Scientist: The target is the catalytic domain of a bacterial resolvase/invertase-type recombinase, and the binder is a 92-residue minibinder.

The target sequence is: MVQHKTQVVAYVRVSSVDQNLGRQLEAVGEVDRVFEEKVSGGSRADRVALIDCIRYVREGDVVKVASMDRLARSLGDLREIVDEITSKGASVVFVKEQQTYSRDTDDAIGRLMLNLLGAFAEFERTLIRERQREGIRLAQAAGKYKGRSKKLSDEQVAEARCLIESGVPKAKIARDLQIDRTTLYRALVVKLSE

The starting binder is: SRYDIGMGLVDTLMNEMDKGLEAHLVQKKAKGKDAKKIRKEFEKLFNAFEKKMRKAVRDAEKKGLSHDQVEDILEAILEKTMLQTKELARSQ

Where do they meet?

Colleague: Mainly along a target helix bearing I109, M113, L116, F120, F123 and L127, a hydrophobic stripe bordered by polar residues. Binder helices 1 and 3 lie against it. Every structure and effect on binding here is a computational prediction, not a measurement. Each design builds on the best so far, the incumbent.

Scientist: If we make H67Y and E75L, do we lose affinity?

Colleague: No, predicted affinity is kept. The tyrosine adds a hydrogen bond to target E134. The leucine removes a negative charge near target E124 but gives up a hydrogen bond to the backbone of target L75. These effects may cancel. A tie leaves the incumbent in place, so neither swap carries forward.

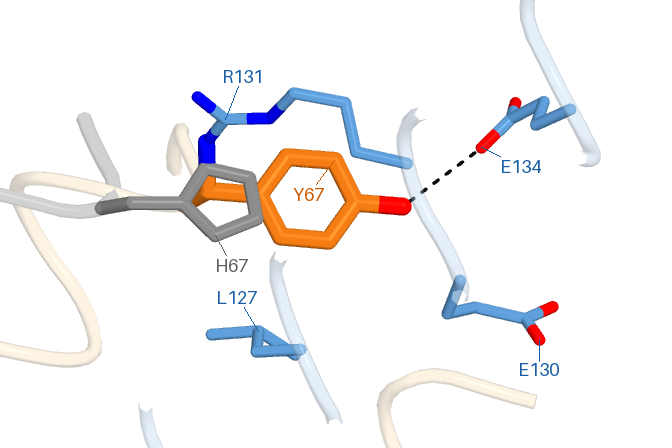
H67Y is shown with the old side chain gray, the new one orange, and target L127, E130, R131 and E134 blue. These views use one predicted model apiece and draw its polar contacts as dashes; a bond that most other predictions lack is treated as absent in the text.

Scientist: Where does L9P with Q27H stand relative to the incumbent?

Colleague: Far behind in predicted binding. Binder L9 lay against target F120 and F123, while binder Q27 hydrogen-bonded to the backbone of target D106 and A108. The variant has no reliable placement, so I can only infer that proline disrupts helix 1, histidine cannot reproduce those bonds, or both.

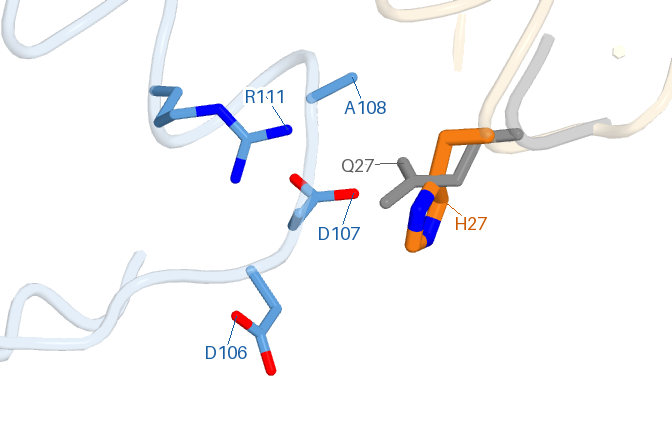
Q27H is laid onto the earlier pose beside target D106, D107 and A108.

Scientist: Are L65Q and M82F swaps I'd regret ordering?

Colleague: Not really; modelled binding is about unchanged. Binder position 65 sits in a loop with no consistent target contact either way. At 82, phenylalanine keeps methionine's contacts with target M113 and L117 and trades L116 for Q99, apparently an even exchange.

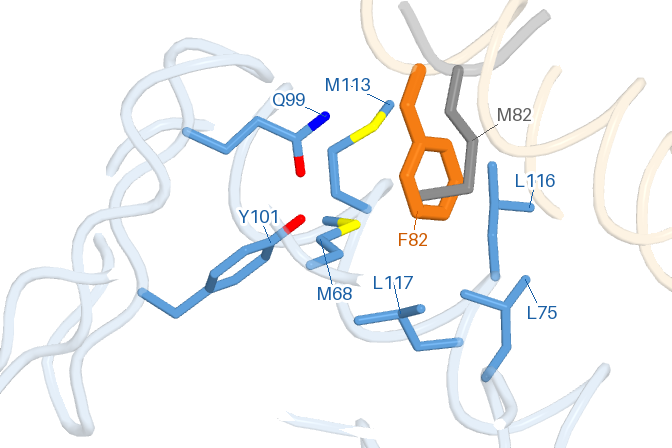
M82F appears among target Q99, M113, L116 and L117.

Scientist: Do H67R and V70M reduce how well the binder holds on?

Colleague: No, the predicted hold is essentially unaffected. Methionine reaches target F123 and L127, where valine had no lasting contact. Arginine leaves target L127 and brings a positive charge near R131, which may offset the added packing.

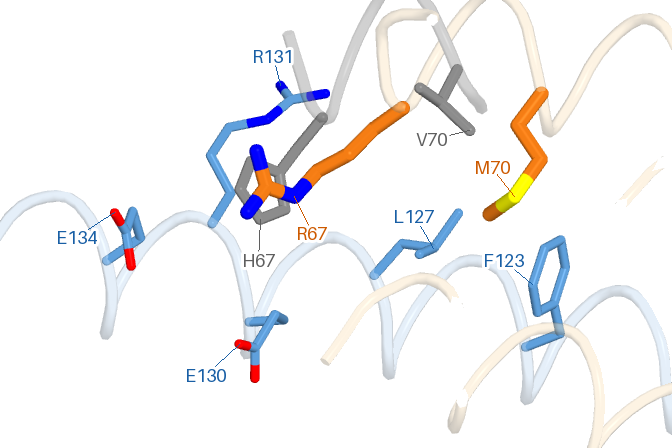
H67R and V70M are shown with target F123, L127 and R131.

Scientist: Do Q27I and M82W give better affinity than the incumbent has?

Colleague: No, much poorer predicted affinity, with no trustworthy pose. Isoleucine's side chain cannot make glutamine's hydrogen bonds to the target backbone, and tryptophan may be too bulky for methionine's place against target M113, L116 and L117. Either could be responsible.

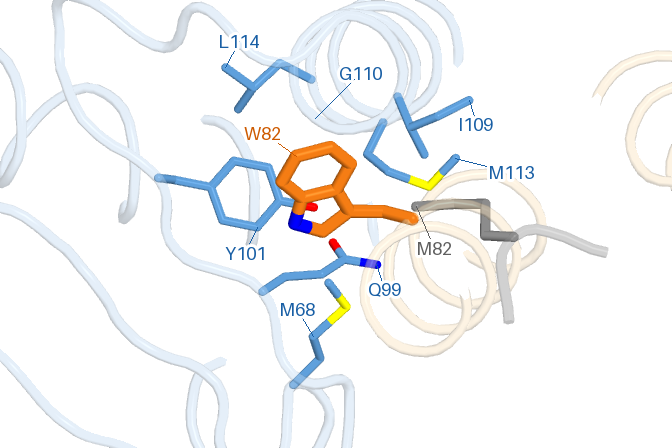
M82W is laid onto the earlier pose near target Q99, Y101 and M113.

Scientist: Is E79K with K86T bad news for binding?

Colleague: No, good news: predicted binding rises. In helix 3, lysine at 79 rests on target L75, which glutamate only grazed. Threonine at 86 keeps target Q99 and adds M113. Binder L83 and R90 also gain contact with target E97 and Q98, respectively. Closer seating of this helix may explain the gain, though neither swap can be credited alone. Both enter the incumbent.

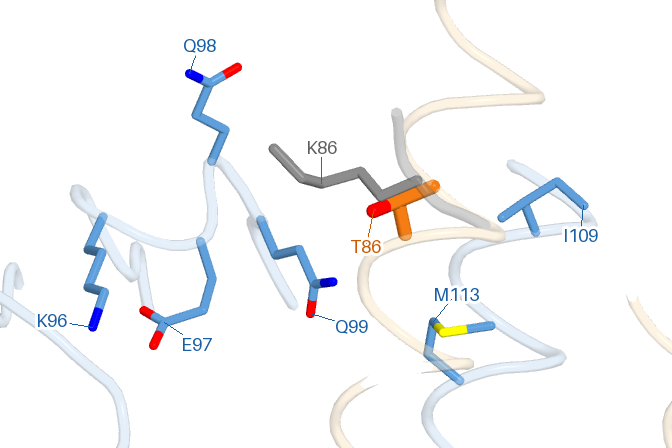
K86T appears beside target E97, Q98, Q99 and M113.

Scientist: If we now make A23I and Q27F, do we lose affinity?

Colleague: Yes, predicted affinity falls sharply, and no dependable pose emerges. Binder A23 only brushed target A108, so isoleucine might crowd that spot. Every design replacing binder Q27 has now fallen far behind, which suggests its bonds to the target backbone matter, although each carried a second swap.

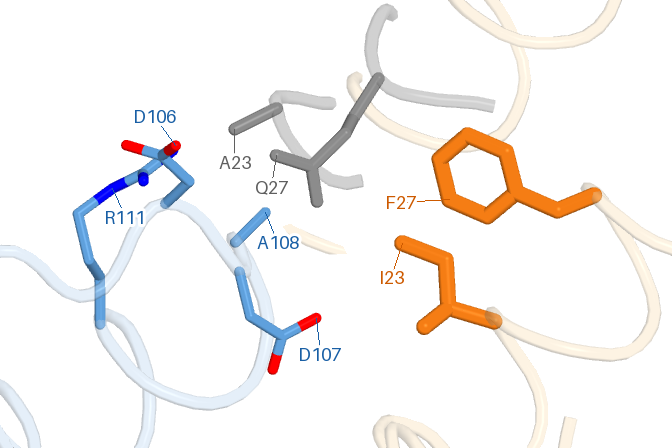
Q27F and A23I are laid onto the earlier pose by target D106, D107 and A108.

Scientist: Where does R2W with E71K stand?

Colleague: Level with the incumbent in predicted binding. Lysine replaces a like-charge pairing with a salt bridge to target E124, while tryptophan, like arginine before it, only skims target L127 and E130. Binder L83 loses target E97. The better charge match brings no evident net benefit.

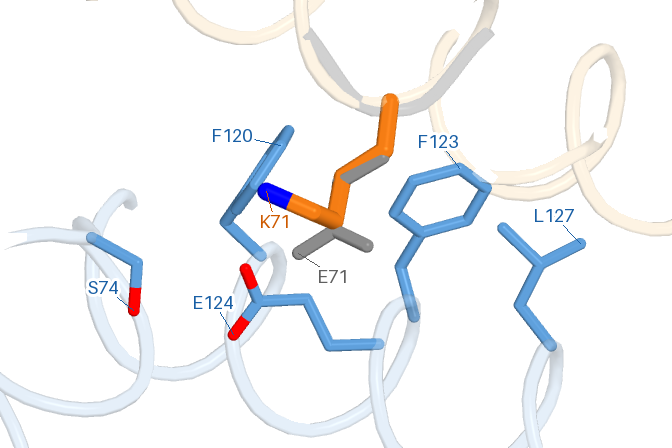
E71K is shown near target F120 and E124, with the old binder laid onto the new pose.

Scientist: Would I regret ordering A23G with L74I?

Colleague: Not really; expected binding stays about the same. Glycine, like alanine, hardly meets target A108. Isoleucine keeps target F123 and adds F120, but binder E71 loses that same ring, so packing seems merely redistributed.

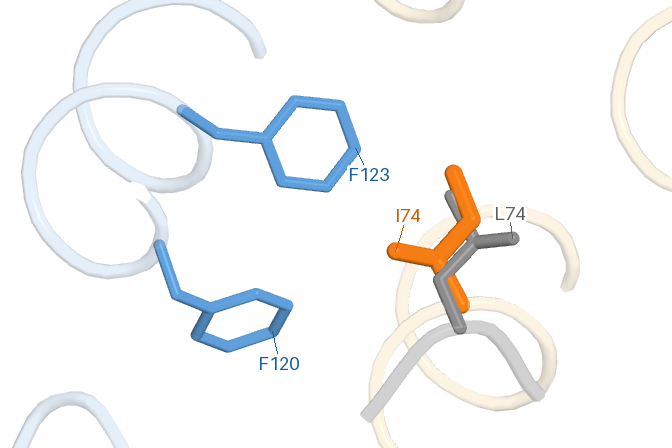
L74I appears with target F120 and F123.

Scientist: Do E71I and L83F loosen the hold?

Colleague: No, the computed hold is similar. Isoleucine removes the like charge beside target E124 and adds contact with L127, which suits the hydrophobic stripe. Phenylalanine gives up leucine's contact with target E97 and only grazes K96. Extra packing from binder R2, V70 and L74 doesn't tip the balance.

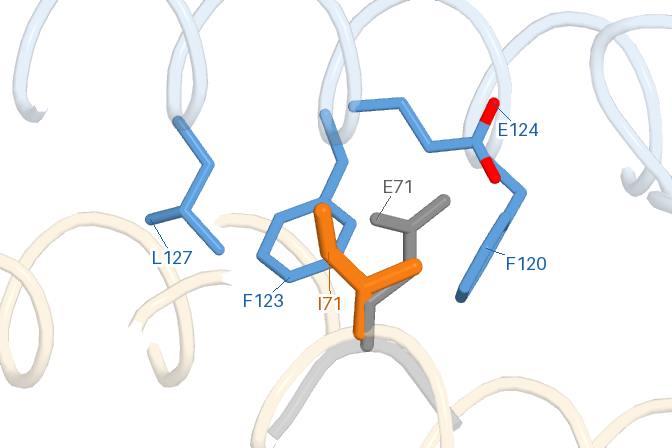
E71I is shown with target F120, F123, E124 and L127.

Scientist: Do L9A and R90K give better affinity?

Colleague: No, about equal predicted affinity. The small alanine keeps target F123 but loses F120, while lysine hydrogen-bonds to target Q98, where arginine simply rested. Binder T86 gains a hydrogen bond to target Q99 and loses M113. New polar contacts may compensate for lost packing.

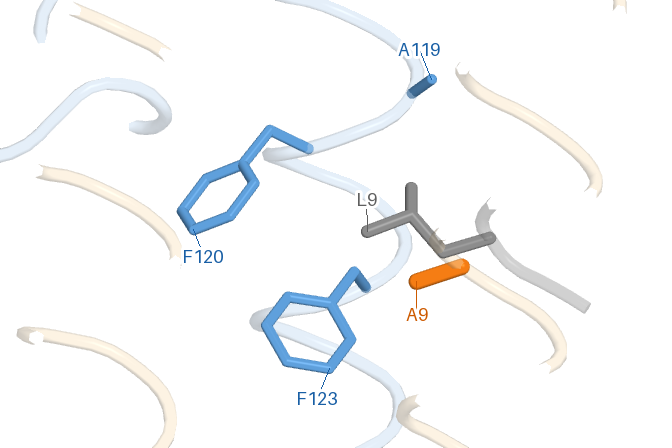
L9A appears beside target A119, F120 and F123.

Scientist: Is M17A with R90E bad news?

Colleague: No, the prediction is neutral. Alanine loses methionine's contact with target L116 and just brushes L112, and glutamate lets go of target Q98. Both original contacts appear dispensable here.

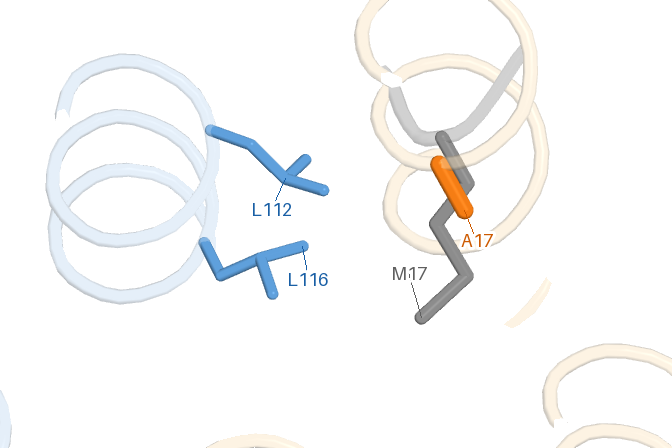
M17A is shown with target L112 and L116.

Scientist: If we make K79H and A89L, does affinity drop?

Colleague: No, modelled affinity is kept. Histidine only skims target L75, where lysine lay snugly, and leucine meets target I109 as alanine did. Binder T86 loses target M113, also without evident cost.

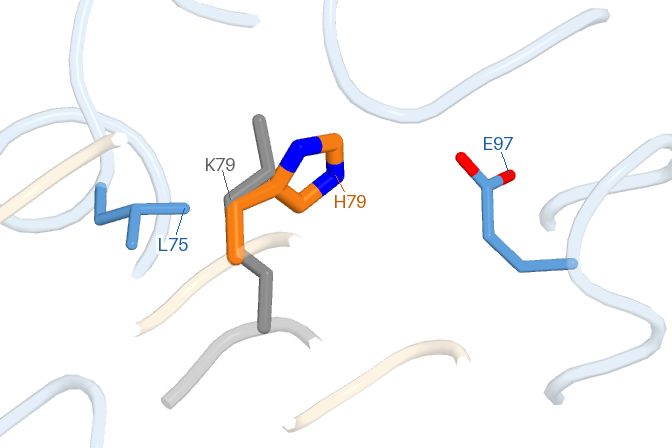
K79H appears near target L75 and E97.

Scientist: Where does L13V with F46W stand against the incumbent?

Colleague: Level, by prediction. The shorter valine still reaches target L116, and tryptophan in helix 2 settles against target L112, which phenylalanine scarcely reached. Binder M82 gains target L116 as binder M17 loses it, so the hydrophobic coverage looks comparable.

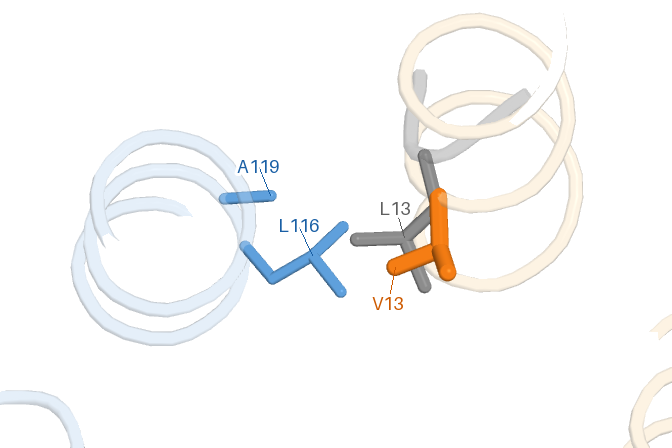
L13V is shown beside target L116 and A119.

Scientist: Is L9F with H24Y an order I'd regret?

Colleague: Not really; predicted binding hardly moves. Phenylalanine keeps target F120 and F123 and adds A119. Tyrosine takes over histidine's contact with target I109, though binder F42 loses its own. Both helix 1 positions seem to accept larger rings.

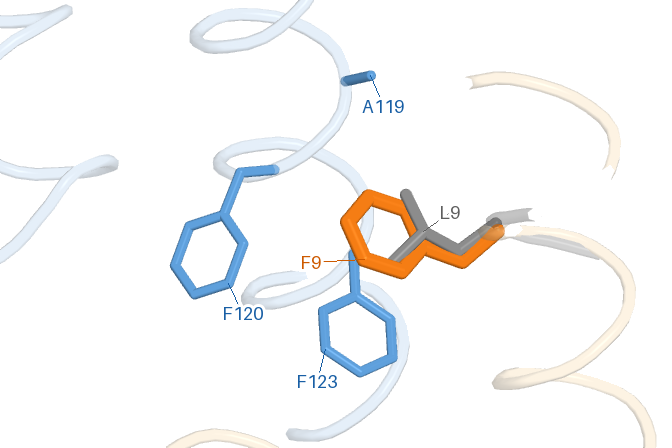
L9F appears with target A119, F120 and F123.

Scientist: Do E16Y and E75F weaken the hold?

Colleague: Yes, the predicted hold is reduced. Tyrosine keeps target N115 and adds A119. Phenylalanine loses target S74 and the hydrogen bond to the backbone of target L75, and binder L78 and K79 both come off that leucine. E75L lost the same bond in a design that tied, so the ring's bulk may be the trouble, though E16Y could contribute.

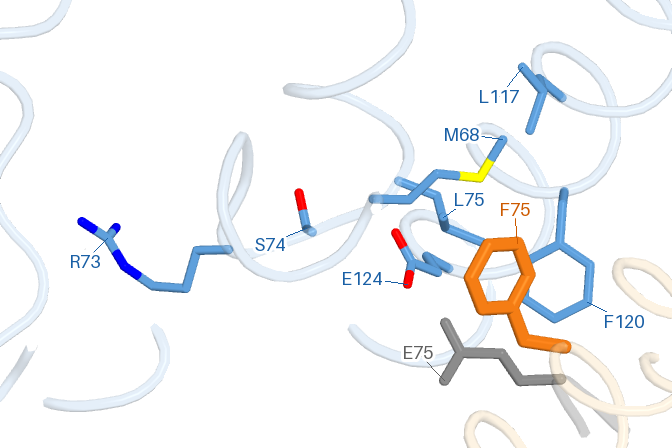
E75F is shown among target S74, L75, F120 and E124.

Scientist: Do H67P and T86L give better affinity than the incumbent has?

Colleague: Yes, better predicted affinity. Leucine keeps target Q99 and M113 and extends to E97. Binder K79 gains a salt bridge with target D69, and binder R90 a hydrogen bond to the backbone of target E97, which binder L83 leaves. Proline largely gives up histidine's contacts with target L127 and R131, but may suit the start of helix 3, where its rigid ring is easier to accommodate. Either swap could drive the gain, and both carry forward.

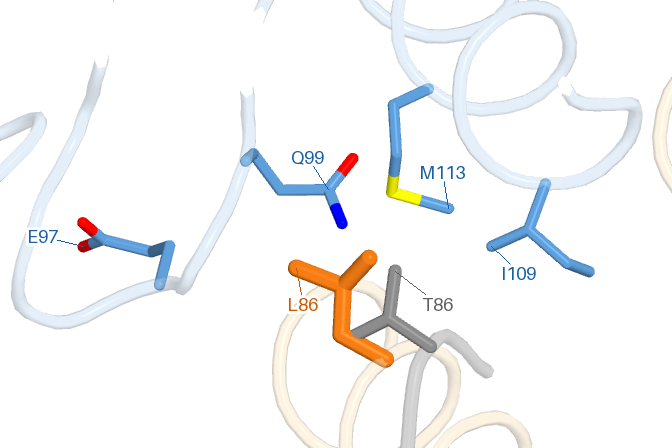
T86L appears with target E97, Q99, I109 and M113.

Scientist: Is L13I with L78W bad news for binding?

Colleague: Yes, predicted binding suffers. Both keep their old contacts, with isoleucine adding target F120 and tryptophan adding target M113. However, binder F42, E71 and M82 lose target I109, F120 and L117, respectively. The bulky tryptophan may unsettle the surrounding fit, though its effect isn't isolated. The incumbent stays.

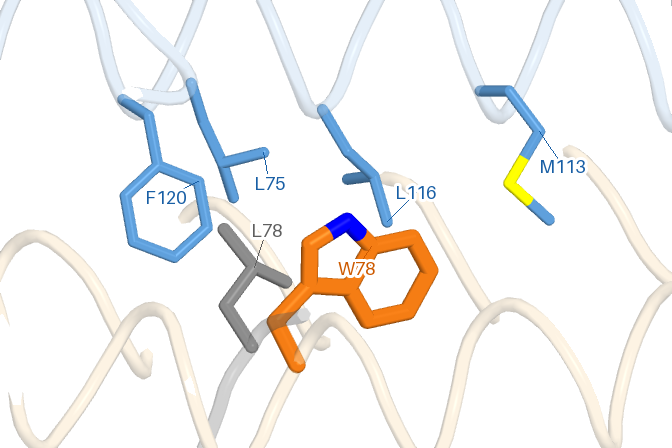
L78W is shown among target L75, M113, L116 and F120.

Scientist: Which design is best overall?

Colleague: The one carrying H67P, E79K and leucine at 86, reached through K86T and then T86L. Its predicted binding is far better than the start's, and its interface is modelled with confidence.

Its sequence is: SRYDIGMGLVDTLMNEMDKGLEAHLVQKKAKGKDAKKIRKEFEKLFNAFEKKMRKAVRDAEKKGLSPDQVEDILEAILKKTMLQTLELARSQ

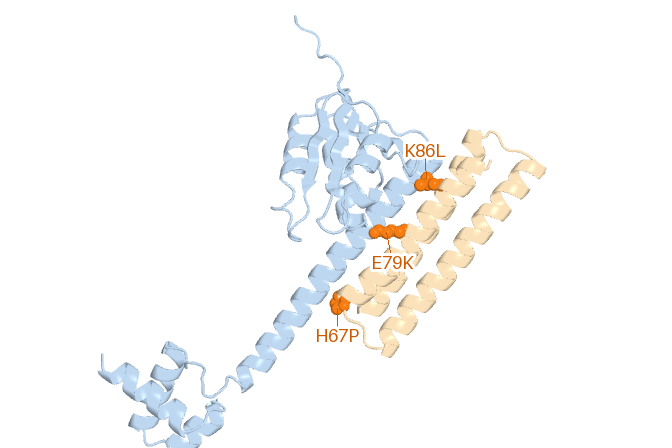
The final complex shows the target in pale blue, the binder in pale orange, and side chains that differ from the start as orange spheres.

Scientist: So what does this target want from a binder?

Colleague: The predictions favor moderately sized hydrophobic side chains along its stripe: binder I5, L9 and L74 around target F123, and binder L13, L78 and M82 around target L116. At the edges, they favor glutamine at binder 27, bonding to the backbone of target D106 and A108, lysine at 79 near target D69 and L75, and leucine at 86 against target Q99 and M113, together with proline at 67. The best design also keeps binder E75 bonded to the target backbone and binder D68 paired with target R131.

Binder positions 9, 67 and 71 accept varied side chains, and an added contact or salt bridge doesn't guarantee a predicted gain. Because the swaps came in pairs, the cautions are inferences: the predictions favor keeping binder Q27, avoiding proline inside helix 1, and being wary of phenylalanine at 75 with tyrosine at 16, and of tryptophan at 78 or 82.